Side-chain swaps in a minibinder against ribonuclease VapC

The binder covers a mostly helical surface of ribonuclease VapC from Pseudomonadota. On one side, a loop leads into a helix bearing a phenylalanine and ending in acidic residues. On the other lies a helix that mixes arginines with acidic, polar and hydrophobic side chains. The binder has 75 residues and meets this surface mainly with its second and third helices.

Target sequence: MKYLLDTNAISHALKFPAGPVGRRLFEEDADALCTSIVVVAELRFGYMRRGSERLKRDVETLVGSLDILPWESPAEWKYAELRLALERAGTPIGQMDMLIAAHALALDAVVVTANEREFAQVPGLKVENWERD

Starting binder sequence: MEEEIEEELEELEEEMLEALRDGDREEVWELLLEFLELLKDNIDEEEARNRFLIEIIKLRKVREEIKEEEEEEEE

Modelled complex:
């Protein structure tokens, strides 16, 4: 089982490293955990915008311990399919969330996120919320 | 940070590594929580969280090394 950590899951682990997401990070094997280059881009923008050297250090320490996967084929096929499905269902989600969902679908990975309501609208996507679990 | 506190952190880490080799993941987590509490009592909270995160990453790396050793022994 491969778990792709979303931006808010990583952020929660940084803020509460002894919390439930942090414990799962400790417990899961290294080869079971990954994140998307898209997620890393969001995290880097976040600490650059804040101008916090401490946040930069923490983000880079944690993401450096994860398998950061490139956004590549067949993610573009998954993206087009899911975007069309969401459009037809009248249930739009954020653009970054669509990229992350497409990435997880291409990898057959579980998205780990606190934003489960948004991601659950994507057909065929496996979603877990480690803050609840 | 005082030398005595650093020695206590080192002792906790040794216990964590021993528990990790024994496969007692619950014990490792409990020792990690003690490690965090000792840090929070002695250094600023943001730095304590960073050192705790670094410790988690170290232990995951050691666990991977233990798995590799066990796989080689099965050959």
């Amino acid at each position: 089982m491969k778990y792709l950590l979303d931006t808010n899951a990583i952020s929660h682990a940084l803020k509460f490293p002894a919390g439930p997401v942090g414990r799962r990070l400790f417990e899961e094997d290294a080869d079971a955990l990954c994140t998307s280059i898209v997620v890393v881009a969001e995290l880097r923008f976040g600490y650059m915008r804040r101008g916090s050297e401490r946040l930069k250090r923490d983000v880079e320490t944690l993401v450096g311990s994860l398998d950061i996967l490139p956004w590549e084929s067949p993610a573009e096929w998954k993206y087009a399919e899911l975007r069309l499905a969401l459009e037809r269902a009248g249930t739009p989600i954020g653009q970054m969330d669509m990229l992350i969902a497409a990435h997880a679908l291409a990898l057959d990975a579980v998205v780990v996120t606190a934003n489960e309501r948004e991601f659950a609208q994507v057909p065929g996507l496996k979603v877990e919320n480690w803050e609840r679990d | 940070m005082e030398e005595e506190i650093e020695e206590e952190l080192e002792e906790l880490e040794e216990e964590m590594l021993e528990a990790l080799r024994d496969g007692d993941r619950e014990e490792v987590w409990e020792l990690l929580l003690e490690f965090l509490e000792l840090l929070k009592d002695n250094i600023d909270e943001e730095e304590a969280r960073n050192r705790f995160l670094i410790e988690i990453i170290k232990l995951r790396k050691v666990r991977e090394e233990i798995k590799e050793e066990e796989e080689e022994e099965e050959e």

All structures and binding outcomes here are computed, with no experiment behind them. Each trial applies its swaps to the best design so far and is compared with it. Swaps always name binder residues and are carried forward only where stated.

1. Does Arg60Leu compromise binding? Result: Yes, predicted binding is severely compromised. On the binder's third helix, Arg60 hydrogen-bonds to the target's Leu25 backbone and Ser65 and lies against its Phe26. With leucine, the binder cannot be placed reliably, plausibly because this shorter, nonpolar side chain cannot make those bonds.

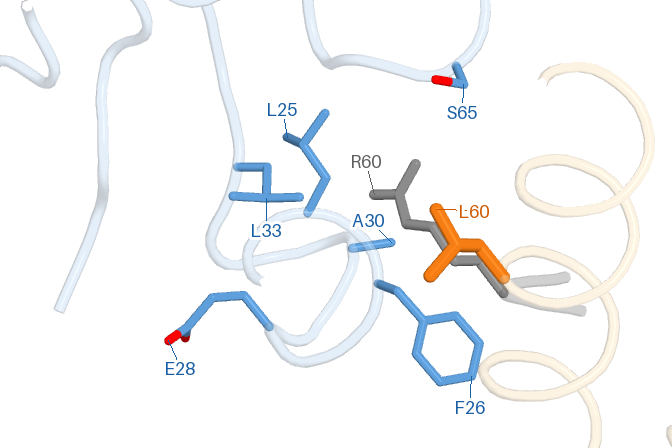
Arg60Leu, with the old side chain in gray, the new one in orange, and target residues including Leu25, Phe26 and Ser65 in blue. These views use one predicted model apiece and draw its polar contacts as dashes; the text counts only contacts that most of the models share.

2. Does Glu26Pro disrupt the binder's association with the target? Result: No, predicted association is essentially unaffected. Glu26, on the binder's second helix, forms a salt bridge with target Arg23, whereas proline makes no lasting contact. The bridge seems dispensable.

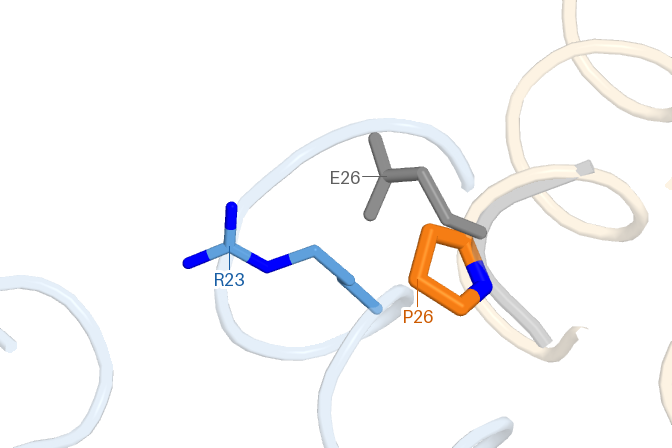
Glu26Pro beside target Arg23.

3. Is this binder improved by Arg63Asp? Result: It appears not; predicted binding worsens. Arg63, on the binder's third helix, hydrogen-bonds to the backbone of target Phe26 and Glu28. Aspartate instead brings a negative charge close to target Asp29. Binder Arg25 gains a bond to the target's Phe26 backbone, but binder Arg60 stops resting on that residue. Lost bonds and charge repulsion probably both contribute.

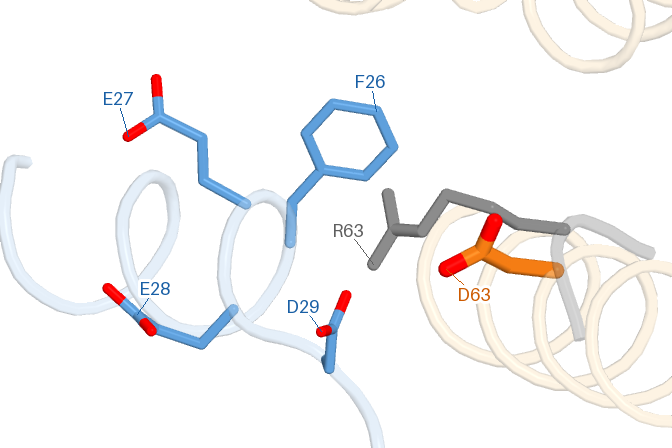
Arg63Asp with target Phe26, Glu28 and Asp29.

4. Does binding get worse or better with Arg49Tyr? Result: Most likely neither, by prediction. Arginine and tyrosine both lie against Pro17 in the target's loop, so the aromatic ring seems to add little at this third-helix position.

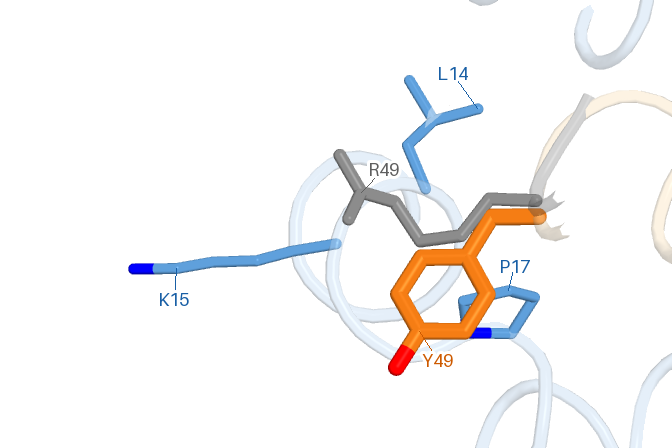
Arg49Tyr near target Leu14, Lys15 and Pro17.

5. Does Ile56Leu/Ile57Gln compromise binding? Result: Yes, modelled binding is compromised. On the binder's third helix, Leu56 preserves the contact with target Phe26, while Gln57 keeps target Ser65 but gives up Thr61. Binder Leu53 shifts from target Leu62 to Asp58, and binder Trp29 picks up target Gly22. Poorer hydrophobic packing may be responsible, though neither swap is tested alone.

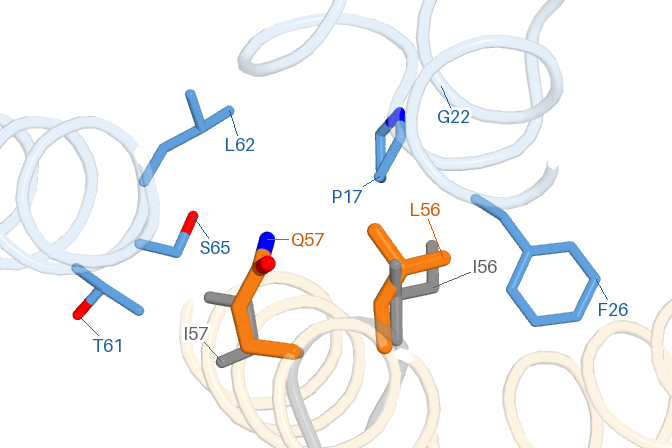
Ile56Leu/Ile57Gln with target Phe26, Thr61, Leu62 and Ser65.

6. Does Glu47Phe/Phe52Pro disrupt association? Result: Yes, predicted association is badly disrupted. Beforehand, binder Glu47 pairs with target Arg57, and binder Phe52 covers target Pro17 and Ala18. Afterward, no dependable bound arrangement emerges. Proline may distort the third helix, but its effect cannot be separated from that of the other swap.

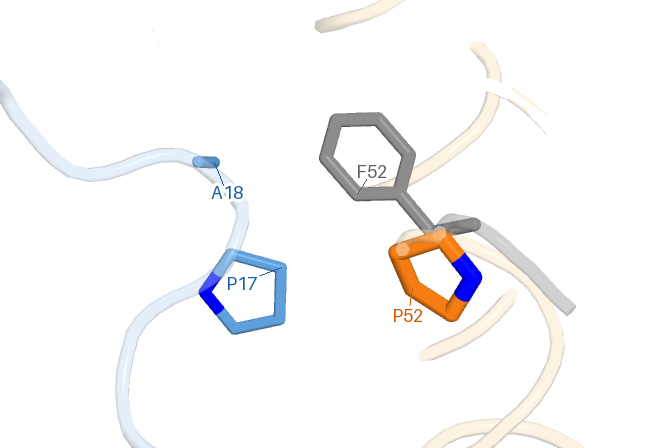
Phe52Pro beside target Pro17 and Ala18.

7. Is the binder improved by Arg60His? Result: It appears not; computed binding is far worse. Histidine retains the bond to the target's Leu25 backbone and the contact with its Phe26, and adds a Phe26 backbone bond and contact with target Ala30. The bond to target Ser65 disappears. These contacts hardly explain so large a drop, although the leucine and histidine results together suggest that arginine's reach or charge matters.

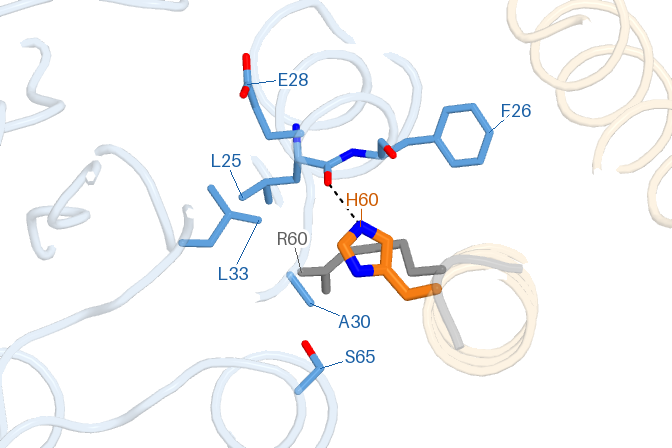
Arg60His among target Leu25, Phe26, Ala30 and Ser65.

8. Is binding worse or better with Ile54Leu? Result: Most likely neither; the prediction is about the same. Ile54, on the binder's third helix, only grazes target Thr61. Leucine settles against it more fully, with no evident benefit.

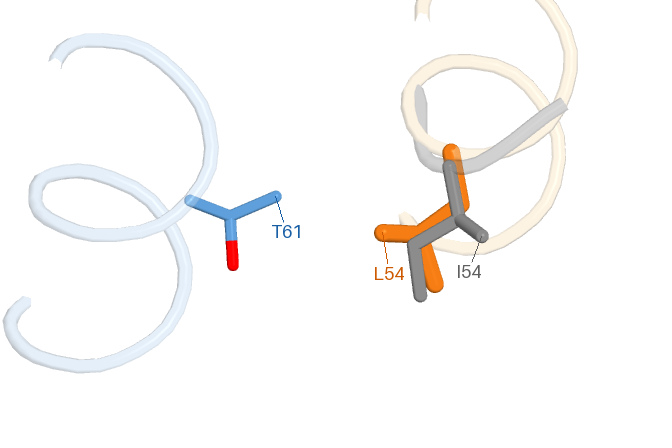
Ile54Leu beside target Thr61.

9. Does Glu47Trp compromise binding? Result: Yes, binding is expected to weaken. This third-helix glutamate forms a salt bridge with target Arg57. Tryptophan lies against the arginine instead, and binder Asn50 loses its own packing there. A bulky, neutral ring seems a poor substitute beside this charged patch.

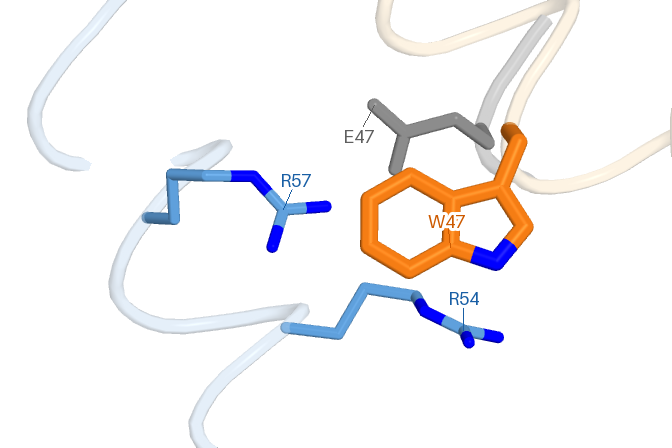
Glu47Trp with target Arg54 and Arg57.

10. Does Leu33Pro disrupt association? Result: Yes, modelled association suffers greatly. Binder Leu33 only brushes target Ala18, and proline has no persistent partner. Binder Leu32 also loses target Phe26, although binder Arg60 gains a bond to the target's Ser65 backbone. Since proline lacks the backbone hydrogen that a helix uses, distortion of the second helix is a likelier cause than the small contact lost.

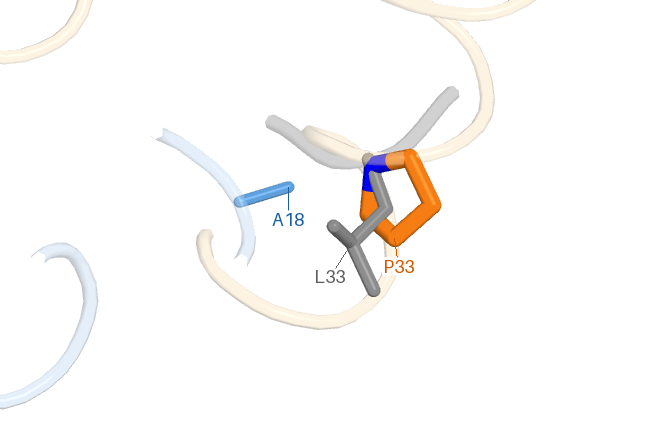
Leu33Pro beside target Ala18.

11. Is the binder improved by Glu47Gln/Arg49His? Result: It appears not; predicted binding hardly changes. Binder His49 stays against target Pro17. Binder Gln47 gives up the bridge to target Arg57 and just skims target Arg54, and binder Asn50 again loses its packing on Arg57. Similar losses accompany Glu47Trp, so tryptophan's bulk may be the trouble in that trial, unless histidine compensates here.

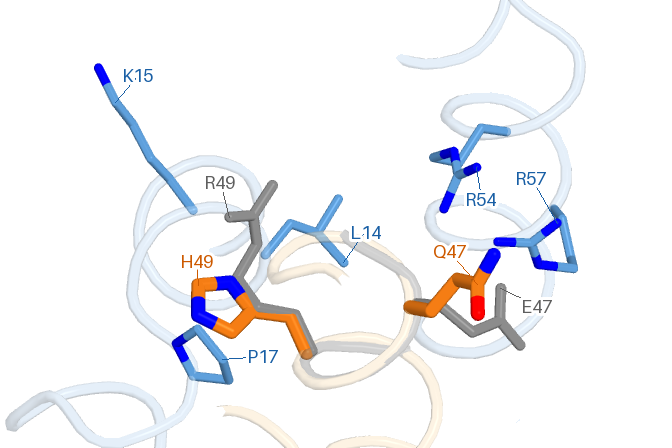
Glu47Gln/Arg49His with target Pro17, Arg54 and Arg57.

12. Does binding get worse or better with Glu46Leu? Result: Most likely neither, as computed. Glu46, early in the binder's third helix, both rests against target Arg54 and pairs with its charge. Leucine keeps only the packing, which appears sufficient.

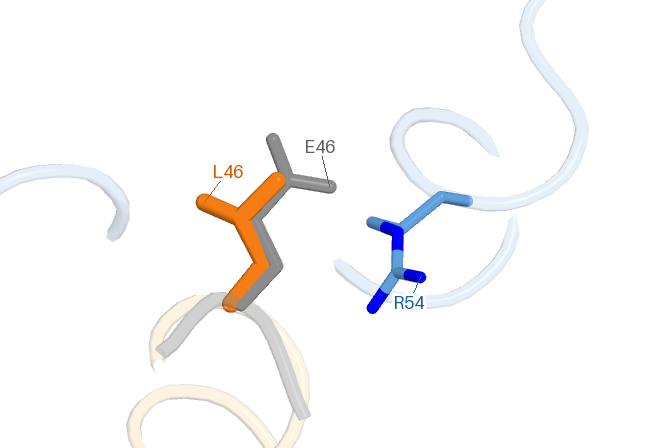
Glu46Leu beside target Arg54.

13. Does Val28Thr/Phe52Gln compromise binding? Result: Yes, predicted binding is weaker. On the binder's second helix, Thr28 touches target Phe26 as valine does. Binder Gln52 keeps target Pro17 but loses Ala18. Binder Trp29, Leu53 and Ile56 gain contact with target Gly22, Asp58 and Pro17, respectively, while binder Leu32 leaves target Phe26 and binder Glu47 loses its salt bridge. Both swaps put polar groups against nonpolar surface, and either could be responsible.

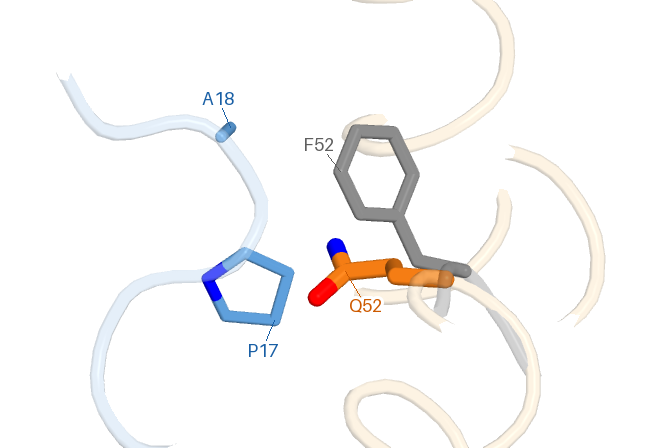
Phe52Gln with target Pro17 and Ala18.

14. Does Arg25Ala/Glu46Asp disrupt association? Result: No, modelled association holds steady. Arg25, on the binder's second helix, hydrogen-bonds to the target's Glu27 backbone, while alanine makes only glancing contact with target Phe26. Binder Asp46 preserves both the packing and the salt bridge with target Arg54. The lost backbone bond looks expendable.

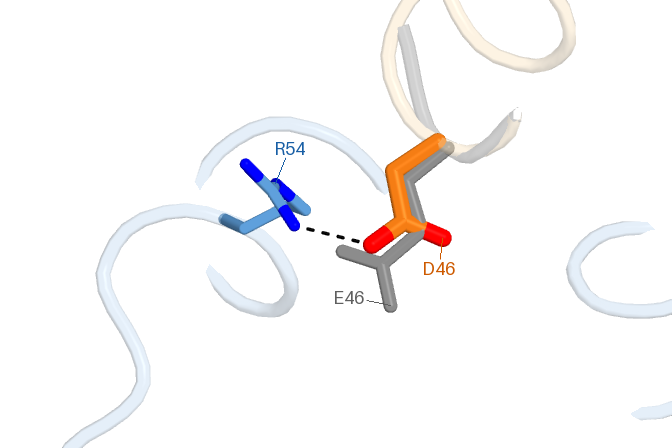
Glu46Asp beside target Arg54.

15. Is the binder improved by Leu53Phe? Result: It appears not; computed binding worsens. Leu53, on the binder's third helix, sits against target Thr61 and Leu62. Phenylalanine keeps Leu62 but trades Thr61 for target Pro17, and binder Arg60 loses its bond to the target's Leu25 backbone. The larger ring may nudge the helix out of position.

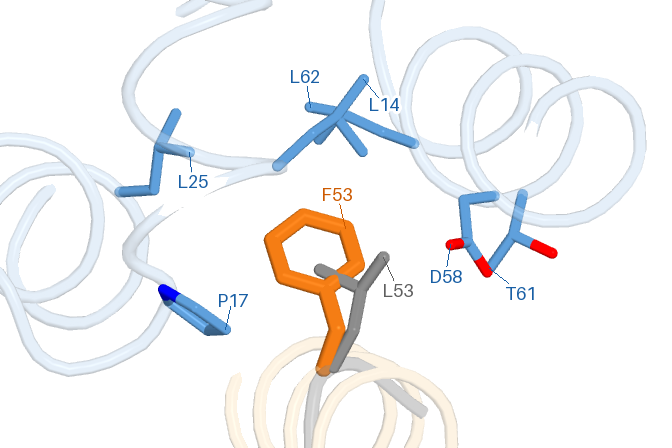
Leu53Phe among target Pro17, Leu25, Thr61 and Leu62.

16. Is binding worse or better with Leu32Trp/Ile56Phe? Result: Much worse, according to the prediction. Both positions, on the second and third helices, still meet target Phe26, and binder Phe56 also reaches target Leu25. New contacts form with target Ala18, Arg57 and Asp58, but binder Phe52 leaves Ala18 and binder Arg60 no longer rests on Phe26. One or both rings probably crowd this region.

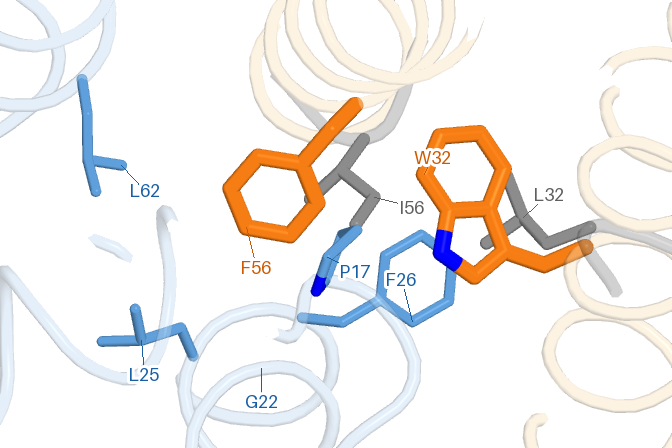
Leu32Trp/Ile56Phe around target Leu25 and Phe26.

17. Does Arg49Asn compromise binding? Result: It doesn't; it strengthens predicted binding. Asparagine maintains the contact with target Pro17, and distant binder Lys67 gains a salt bridge with target Asp31. Arginine, tyrosine and histidine also touch Pro17, so that contact does not explain the gain; a smaller polar side chain may simply suit the loop. The swap is carried forward into the best design so far.

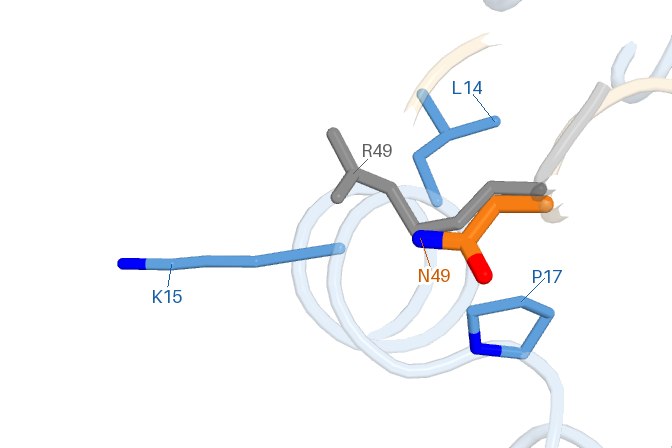
Arg49Asn near target Leu14, Lys15 and Pro17.

18. Does Asn50His/Phe52Met disrupt association? Result: No, predicted association is promoted. On the binder's third helix, His50 keeps asparagine's packing on target Arg57 and bond to Asp58, adding a hydrogen bond to Arg57 and contact with target Thr61. Binder Met52 covers target Pro17 and Ala18 as phenylalanine does. Binder Asn49 now bonds to the target's Lys15 backbone and binder Ile56 reaches target Leu25, while salt bridges from binder Arg25 and Lys67 to target Asp29 and Asp31, respectively, disappear. Histidine's polar ring and methionine's flexibility could each help, and both swaps are carried forward.

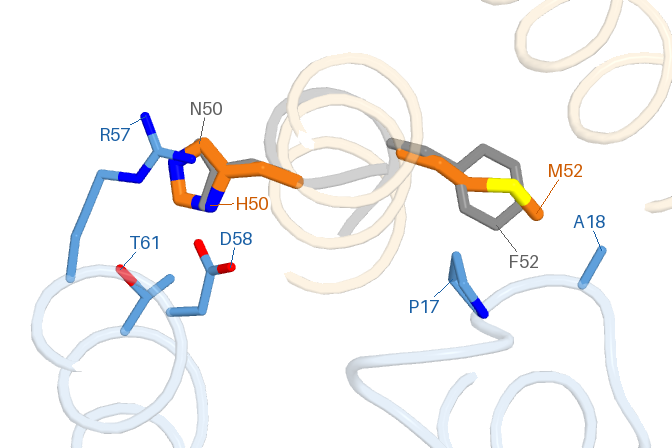
Asn50His/Phe52Met with target Pro17, Ala18, Arg57, Asp58 and Thr61.

19. Is the binder improved by Glu46Met/Arg63Ala? Result: It appears not; predicted binding falls sharply. The swaps remove the charge that pairs with target Arg54 and the side chain that bonds to the backbone of target Phe26 and Glu28, and the binder's placement becomes uncertain. Since Glu46Leu is tolerated and Arg63Asp is harmful, losing the arginine is the likelier cause, though this trial does not isolate it.

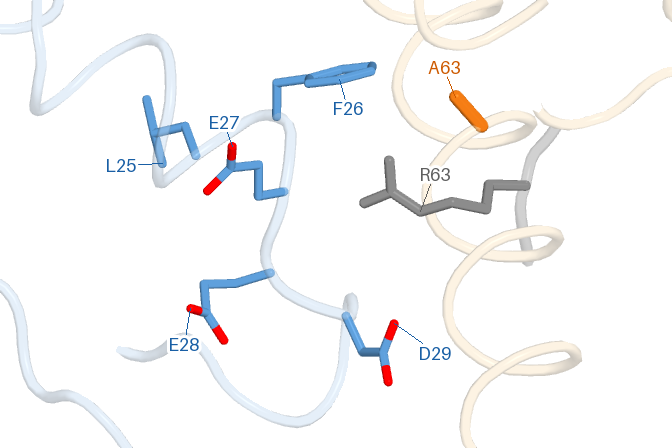
Arg63Ala, laid onto the earlier design's pose, with target Phe26, Glu28 and Asp29.

The best design overall carries Arg49Asn/Asn50His/Phe52Met. It is predicted to bind far better than the starting design, and its interface is modelled with confidence.

Final binder sequence: MEEEIEEELEELEEEMLEALRDGDREEVWELLLEFLELLKDNIDEEEANHRMLIEIIKLRKVREEIKEEEEEEEE

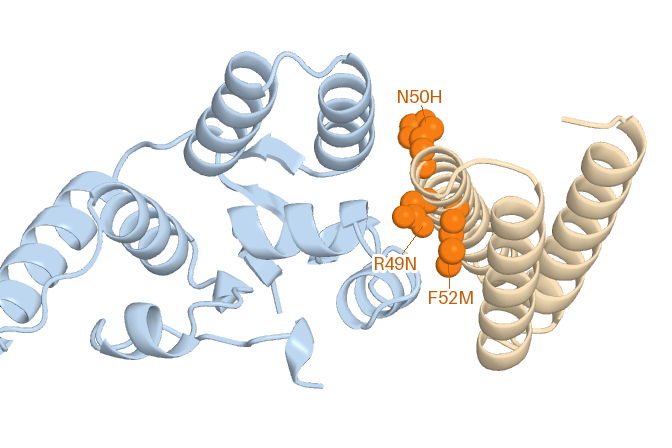
The whole final complex, with the target in pale blue, the binder in pale orange and the Arg49Asn/Asn50His/Phe52Met side chains as orange spheres.

What does this target want from a binder? The predictions favor long, positively charged hydrogen-bond donors, binder Arg60 and Arg63, reaching the backbone of target Leu25, Phe26 and Glu28. They also favor a hydrophobic cradle around target Phe26, supplied by binder Val28, Trp29, Leu32, Ile56 and Leu59, with aliphatic binder Leu53 and Ile57 against target Leu62 and Thr61. Near the target's loop and its Arg57 and Asp58, the preferred binder combination is a small polar Asn49, a hydrogen-bonding His50 and a nonpolar Met52.

The charges at binder positions 25, 26, 46 and 47 appear individually dispensable. The predictions argue against proline well inside the contacting helices, an acidic residue at binder position 63, and large rings at binder positions 47 and 53. Paired swaps also suggest, less certainly, avoiding extra bulk around target Phe26 and polar side chains at the hydrophobic contacts.